Interviewer: What surface of the target does this nanobody cover?

Designer: It covers the exposed sides of two helices, with nearby loops and a little strand, on the bacterial 30S ribosomal protein S30. The structures and binding effects discussed here may be plausible, but all are computed, not measured.

Interviewer: The target sequence is: MTVKFQYVNVDVSETLSSFTEEKLSKLFNRYEFLISAEVYFKQEGQDHEKGKICNIELSLPGPRIFATSNEHNYEVAVRETIADLERQIKKRKEVYKTH

The starting nanobody is: EVQLVESGGGLVQPGRSLTLSCAASGFTISLYAVGWYRQAPGKQRELVAAILGDYLIYADSVKGRFTISRDNAKNSIYLQMNSLRPEDTALYYCAAEDINRGKRYWGQGTQVTVSS

Folding the sequences together gives this model.
Amino acid sequence: MTVKFQYVNVDVSETLSSFTEEKLSKLFNRYEFLISAEVYFKQEGQDHEKGKICNIELSLPGPRIFATSNEHNYEVAVRETIADLERQIKKRKEVYKTH
Amino acid sequence: EVQLVESGGGLVQPGRSLTLSCAASGFTISLYAVGWYRQAPGKQRELVAAILGDYLIYADSVKGRFTISRDNAKNSIYLQMNSLRPEDTALYYCAAEDINRGKRYWGQGTQVTVSS
Repeated sequence: MTVKFQYVNVDVSETLSSFTEEKLSKLFNRYEFLISAEVYFKQEGQDHEKGKICNIELSLPGPRIFATSNEHNYEVAVRETIADLERQIKKRKEVYKTH
Repeated sequence: EVQLVESGGGLVQPGRSLTLSCAASGFTISLYAVGWYRQAPGKQRELVAAILGDYLIYADSVKGRFTISRDNAKNSIYLQMNSLRPEDTALYYCAAEDINRGKRYWGQGTQVTVSS
């Protein structure tokens, strides 16, 4: 599993990176055809209700998939982004099986 | 004033156990990502273990041997270190991080030396 992190105009957090990599590791273990992930952390707007953004792009056979979440903290954004990616993976896998 | 004060370091023989404690003041640890880092001579500081929300994170080198915990009522963080090895010798730092604001606090460090 290859995971790259980019912190776009926000401070790097090894803790957030480690948490994200652990969650992705579980996803990659469930779906062995996944190749790599690229994770972006950004903030939009001032430090208010939302604006903590996680964007993850997954490489896999066929077109890449991605998901983005905008939440009040990065931990939630990571969880929601990975949940969205897993929903997309399941739909892609079901299409492959029926065709 | 925000402070993190480590304690519990020392000299121990290989295979023995040690418990590190970190007392926090000036903030509530339950609102932060908290963890332990270590730095051996000539090496970069590395993450040993962390608590982020409900999740526990461990470096591969310490999995199964070390246990991180926190006590929110005492505003304290602990690291139970079992089956210590010479390569665990390092200066151990407690850290608290507000990952959403990019603010990080460090303790002064406590030395752990594992040697015959």

Numbering runs sequentially along each chain, not by an antibody scheme. What comes of changing the binder's Ile29 to Val and Ile57 to Leu?

Designer: Ile29, in CDR1, has no lasting contact with the target, while Ile57, in CDR2, rests against the target's Ser18 and Phe19. The mutant ranks worse, so the starting design remains the incumbent, our best so far. No reliable pose emerges, and the pair alone cannot show which substitution matters.

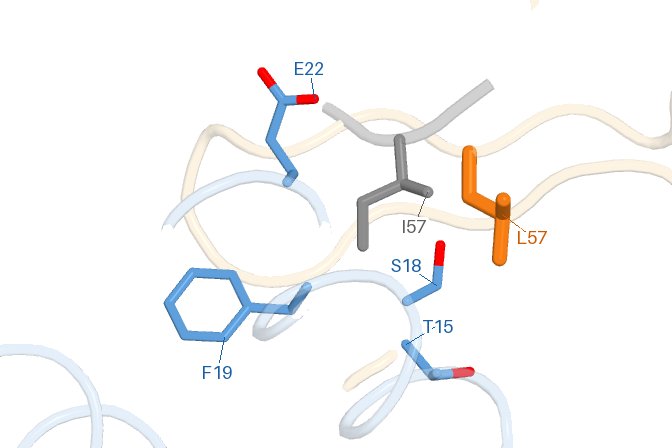
Ile57 to Leu, with the old side chain gray, the new one orange, and target residues Thr15, Ser18, Phe19 and Glu22 blue. Here and below, any dashes link polar atoms that lie close in one sampled model; the text goes by what most predictions agree on, which may be fewer bonds.

Interviewer: And Ile57 to Leu alone, at that same contact?

Designer: That is also a predicted loss. Leucine is just as hydrophobic but branches farther from the backbone, so shape may matter in this setting, though there are no dependable contacts to explain it.

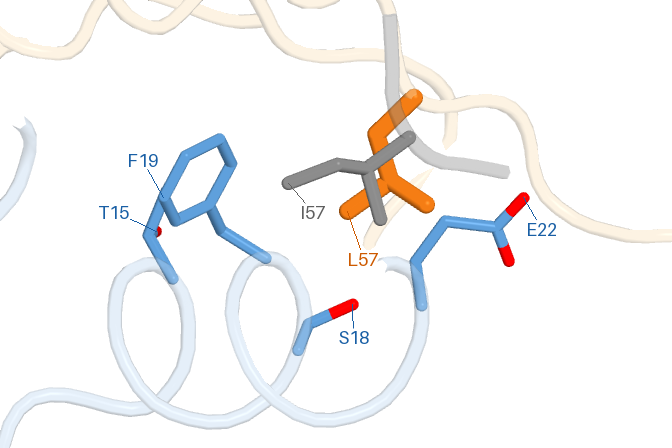
Ile57 to Leu beside the target's Ser18 and Phe19.

Interviewer: What about Ile57 to Val?

Designer: Valine keeps isoleucine's branching with one carbon fewer, and the mutant is predicted to bind more weakly. Its placement is uncertain, but a shorter side chain may cover less of the target's Ser18 and Phe19.

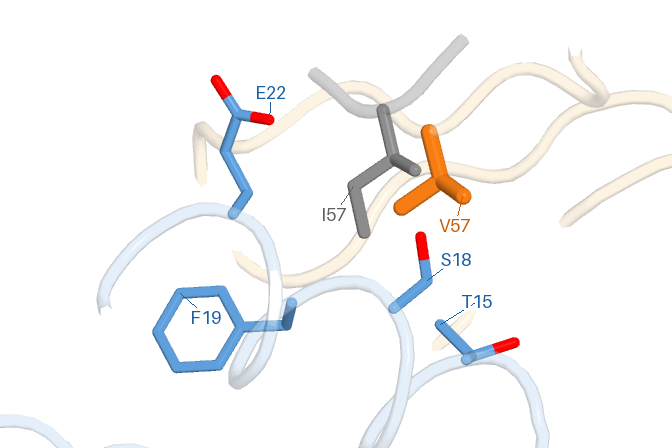
Ile57 to Val near the target's Ser18, Phe19 and Glu22.

Interviewer: Elsewhere in CDR2, how do Leu52 to Ala and Gly53 to Asp fare together?

Designer: Leu52 lies against the target's Thr15 and Phe19, and Gly53 grazes its Glu75. The pair is predicted to destabilize the complex, and the pose is unresolved. Lost hydrophobic packing or repulsion between two acids could be responsible.

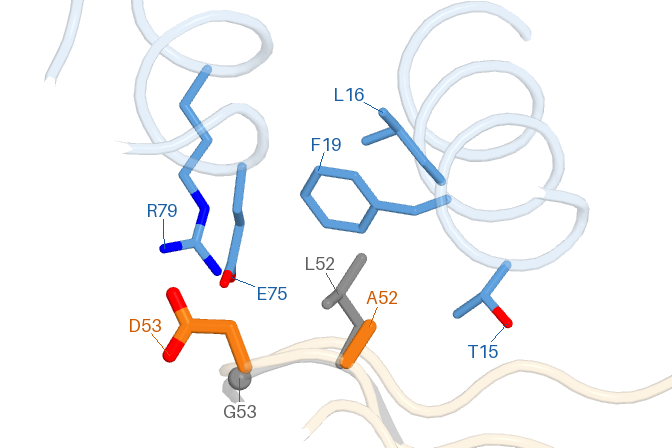
Leu52 to Ala and Gly53 to Asp, overlaid on the earlier pose, with target Thr15, Phe19 and Glu75.

Interviewer: What happens with Tyr55 to Ala and Asn100 to Asp?

Designer: Tyr55, in CDR2, contacts the target's Phe19, Lys23 and Arg79, hydrogen bonding to that lysine. Asn100, in CDR3, hydrogen bonds through its backbone to target Lys52, leans on target Asn73 and bonds to the backbone of target Tyr74. The result is a large predicted gain, and this mutant becomes the incumbent.

Ala55 retains only the Phe19 contact, Asp100 keeps the asparagine's contacts, and binder Glu97 loses a hydrogen bond to target Thr15. The contacts alone do not explain the gain. Perhaps a short acid suits the neighborhood of Lys52, or less bulk lets CDR2 settle, but neither substitution can take sole credit.

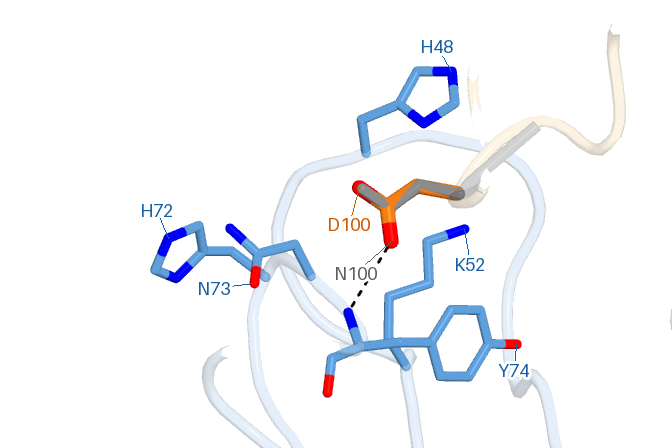
Asn100 to Asp among the target's Lys52, Asn73 and Tyr74.

Interviewer: With both carried forward, what about Leu52 to Phe and Glu97 to Ser?

Designer: Leu52 covers the target's Thr15 and Phe19, and Glu97, in CDR3, hydrogen bonds to its Ser13. This mutant is far less likely to bind, by the model, and has no clear pose. The ring may crowd the helix, or serine may fall short of Ser13.

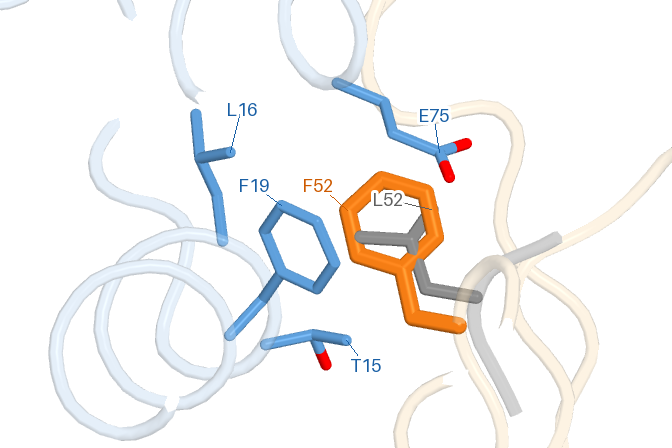
Leu52 to Phe beside the target's Thr15, Leu16 and Phe19.

Interviewer: Asp100 sits by the target's Lys52, Asn73 and Tyr74. What does Asp100 to Gln do?

Designer: It ranks worse. Yet glutamine keeps those contacts and adds a hydrogen bond to target Glu75, which binder Leu52 now also touches, while binder Glu97 regains its bond to target Thr15. Extra contacts need not mean a better design. I infer that aspartate's charge or compactness is worth more.

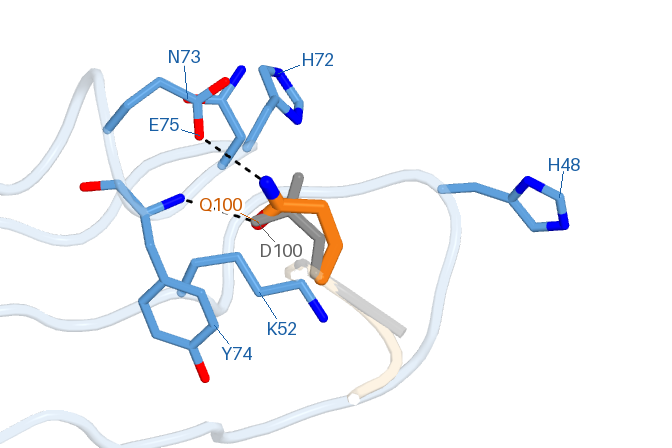
Asp100 to Gln with the target's Lys52, Asn73, Tyr74 and Glu75.

Interviewer: And next door in CDR3, Ile99 to Leu?

Designer: Ile99 nestles against the target's Thr15 and Leu16. The substitution brings a large predicted loss, with no trustworthy pose. Since the two side chains are isomers, the fit probably depends on shape as well as hydrophobicity.

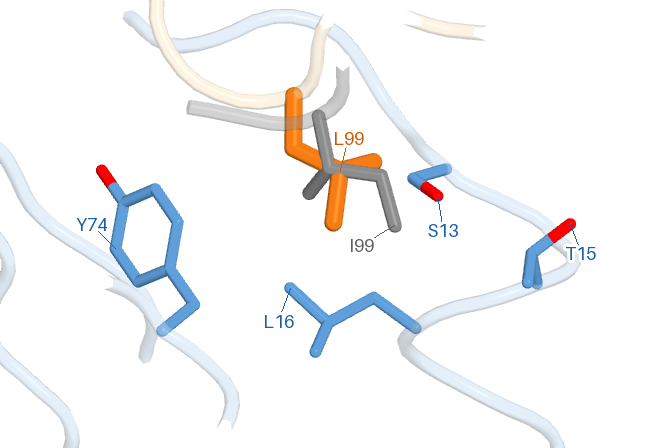
Ile99 to Leu near the target's Thr15 and Leu16.

Interviewer: How about Asp100 to Val with Arg101 to Gln?

Designer: Asp100 meets the target's Lys52, Asn73 and Tyr74, and Arg101 hydrogen bonds to its His48. The mutant is predicted to bind much more weakly and cannot be placed reliably. Valine's side chain cannot hydrogen bond, and glutamine may not reach His48, so either could contribute.

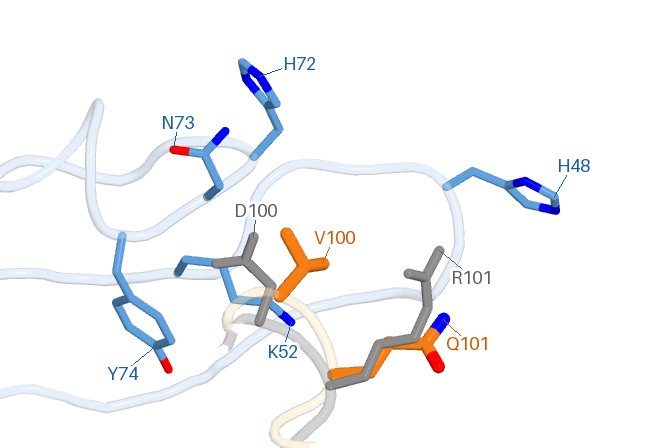
Asp100 to Val and Arg101 to Gln by the target's His48, Lys52 and Tyr74.

Interviewer: What does Asp100 to Lys do at that same site?

Designer: It is predicted to destabilize the complex greatly. There is no firm pose to inspect, but a long, positive side chain would plausibly be repelled by the target's Lys52.

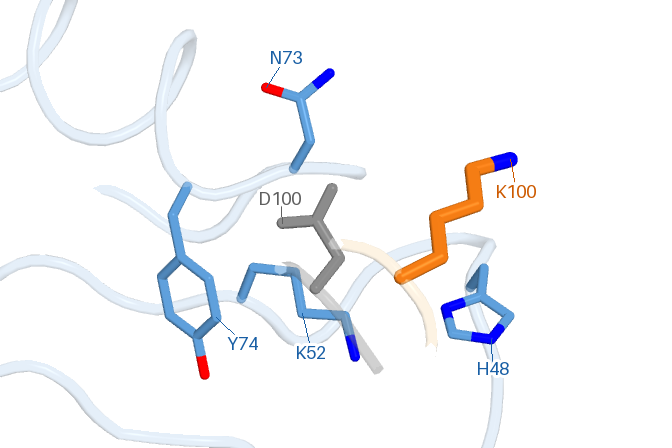
Asp100 to Lys, overlaid on the earlier pose, with target Lys52, Asn73 and Tyr74.

Interviewer: And Leu56 to Ile together with Asp100 to Ser?

Designer: Leu56, in CDR2, only brushes the target's Glu22, while Asp100 bonds to its Lys52 and Tyr74. This one ranks far worse, its pose unsettled. Losing the acid would fit the other results at position 100, but the substitution at 56 may share the blame.

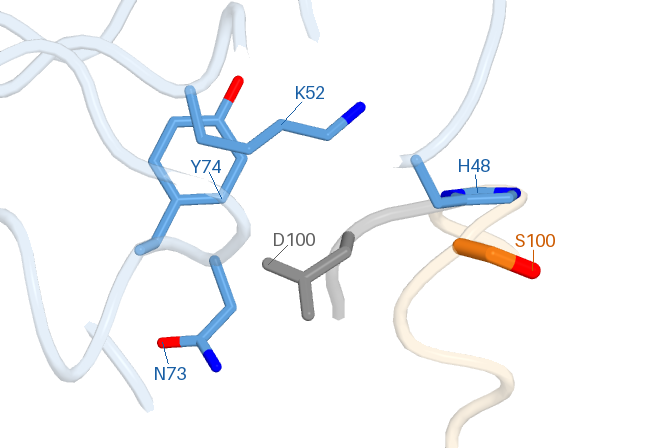
Asp100 to Ser, superimposed on the earlier pose, near target Lys52 and Tyr74.

Interviewer: What follows from Ala55 to Tyr and Ile57 to Lys?

Designer: Both existing residues touch the target's Phe19, and Ile57 also meets its Ser18. The predicted loss is large, and no convincing pose remains. The restored bulk, the new charge beside an aromatic ring, or both may be at fault.

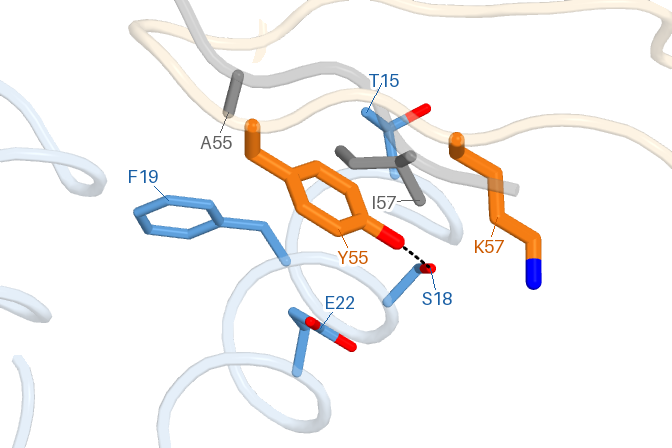
Ala55 to Tyr and Ile57 to Lys beside the target's Ser18, Phe19 and Glu22.

Interviewer: What about Ile57 to His with Arg104 to Phe?

Designer: Ile57 has those same helix contacts, and Arg104, in CDR3, hydrogen bonds to the backbone of target Val12. By the model, the mutant is much less likely to bind. Its contacts are uncertain, but histidine is more polar than isoleucine and phenylalanine lacks arginine's hydrogen bond donors, and either could matter.

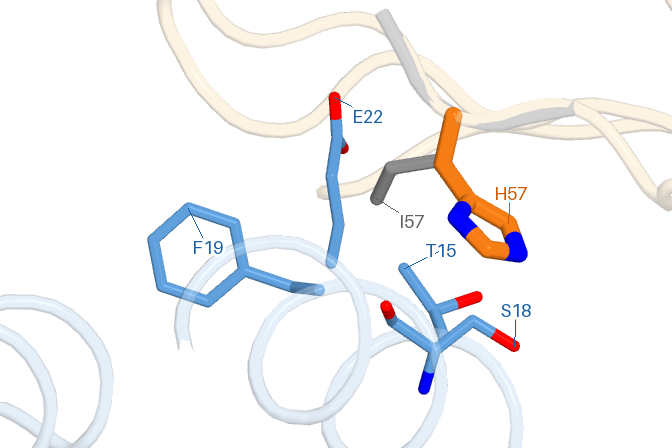
Ile57 to His, overlaid on the earlier pose, with target Ser18 and Phe19.

Interviewer: How do Ala55 to Ser and Ile99 to Tyr compare with the incumbent?

Designer: Ala55 touches the target's Phe19, and Ile99 its Thr15 and Leu16. The pair ranks far worse and yields no dependable pose. Both add hydroxyls where nonpolar side chains sit, and tyrosine may also be too large, but their effects cannot be separated.

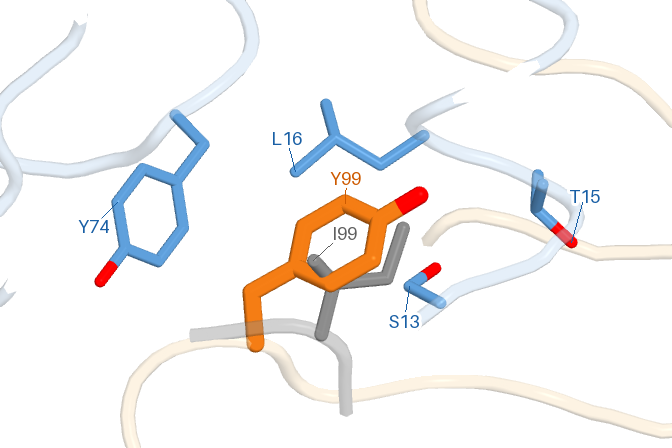
Ile99 to Tyr among the target's Thr15, Leu16 and Tyr74.

Interviewer: And Ile57 to Arg, over the target's Ser18 and Phe19?

Designer: Binding is predicted to be much weaker, with the pose undetermined. The target's Glu22 is nearby, but any attraction to it apparently fails to make up for losing a compact hydrophobic side chain.

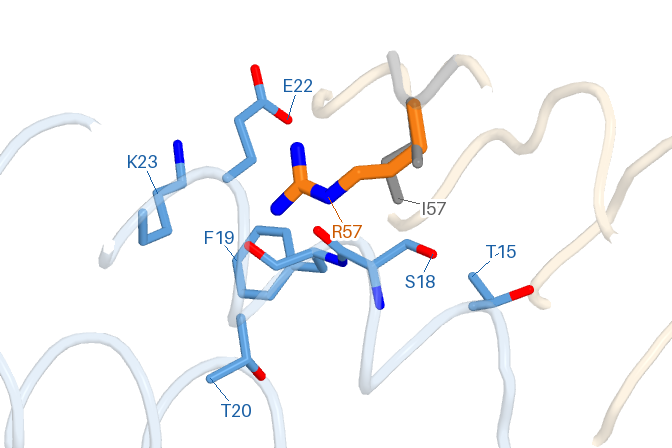
Ile57 to Arg, superimposed on the earlier pose, near target Phe19, Glu22 and Lys23.

Interviewer: What happens with Asp100 to Glu and Gly102 to Arg?

Designer: Asp100 engages the target's Lys52, Asn73 and Tyr74, while Gly102 just skims its Asp11. Together the substitutions give a large predicted loss and no reliable pose. Keeping the acid is not enough here: glutamate may be too long, or CDR3 may need glycine's flexibility.

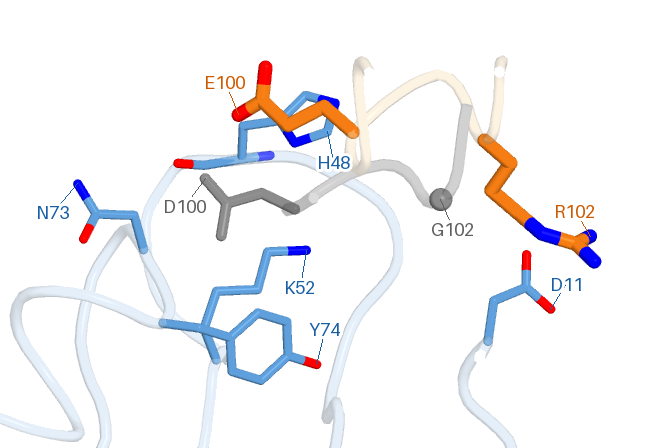
Asp100 to Glu and Gly102 to Arg, overlaid on the earlier pose, with target Asp11, Lys52 and Tyr74.

Interviewer: What does Ile57 to Leu do in the present incumbent?

Designer: Ile57 still rests on the target's Ser18 and Phe19. The mutant is predicted to bind more tightly and becomes the incumbent. Leu57 keeps both contacts and reaches target Glu22, while binder Arg104 gains a salt bridge with target Glu14.

The same substitution is a predicted loss in the starting design, so its effect depends on Ala55, Asp100 or both. Possibly the smaller residue at 55 lets leucine settle along the helix.

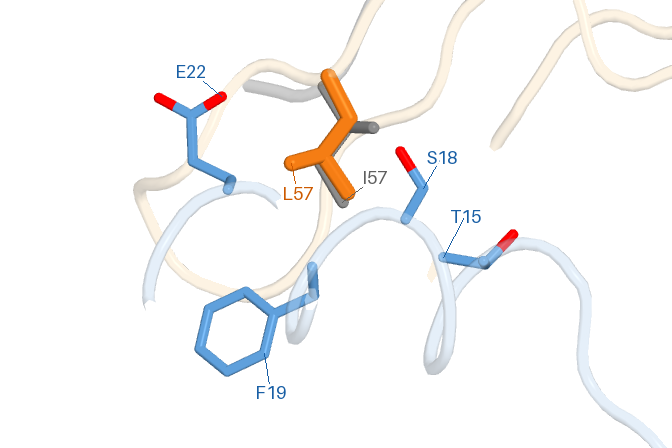
Ile57 to Leu with the target's Ser18, Phe19 and Glu22.

Interviewer: From there, what about Leu57 to Glu?

Designer: Leu57 spans the target's Ser18, Phe19 and Glu22, and this substitution is predicted to destabilize the complex severely. No clear pose results. An acid probably covers Phe19 poorly and may be repelled by Glu22.

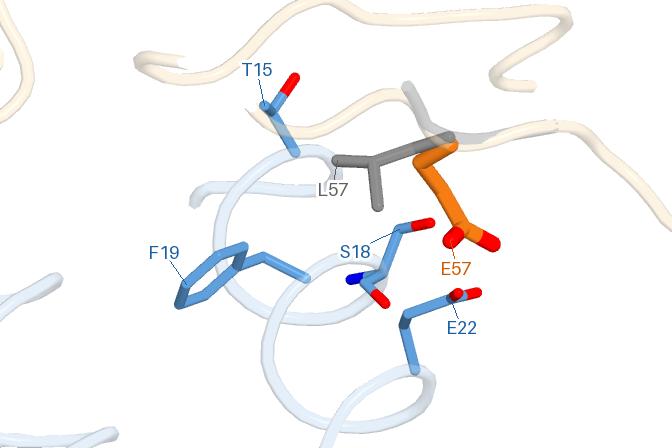
Leu57 to Glu, overlaid on the earlier pose, beside target Phe19 and Glu22.

Interviewer: And Glu97 to Gly?

Designer: Glu97 hydrogen bonds to the target's Ser13. The mutant ranks far worse, and its placement is uncertain. Glycine leaves no side chain to make that bond and may also loosen the base of CDR3.

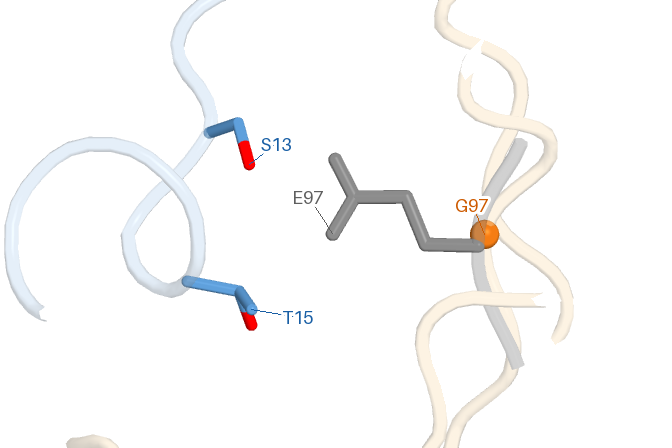
Glu97 to Gly, superimposed on the earlier pose, near target Ser13 and Thr15.

Interviewer: Which design comes out best overall?

Designer: The one carrying Tyr55 to Ala, Ile57 to Leu and Asn100 to Asp. It ranks far better than the start, though its predicted interface is only moderately confident.

Its sequence is: EVQLVESGGGLVQPGRSLTLSCAASGFTISLYAVGWYRQAPGKQRELVAAILGDALLYADSVKGRFTISRDNAKNSIYLQMNSLRPEDTALYYCAAEDIDRGKRYWGQGTQVTVSS

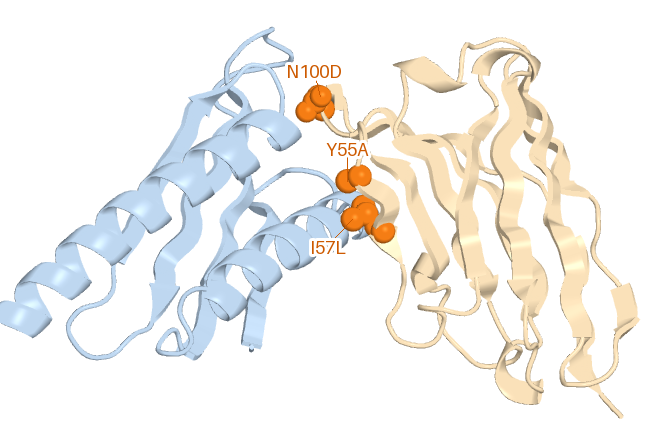
The whole final complex, with the target pale blue, the binder pale orange and side chains that differ from the start as orange spheres.

Interviewer: So what does this target want from a binder?

Designer: The predictions favor closely fitted aliphatic side chains along the target helix from Thr15 to Glu22. The binder's Leu52, Ala55 and Leu57 gather around target Phe19, and its Ile99 covers target Thr15 and Leu16.

Polar contacts surround that patch. The predictions prefer a short acid at binder position 100, by target Lys52 and Tyr74, and glutamate at 97 to reach target Ser13. Binder Arg104 and Asp54 form modelled salt bridges with target Glu14 and Arg79 respectively, while framework Tyr37 and Leu47 and CDR2 Ala50 cover the target's Glu14 and Thr15 between them, although no mutant isolates those contributions.

The predictions argue against a charge at 57, lysine or glutamine at 100, removing the side chain at 97, and even shifting the branch at 99. They favor leucine at 57 only in the design that already has Ala55 and Asp100, so each side chain is best judged together with the rest of the interface.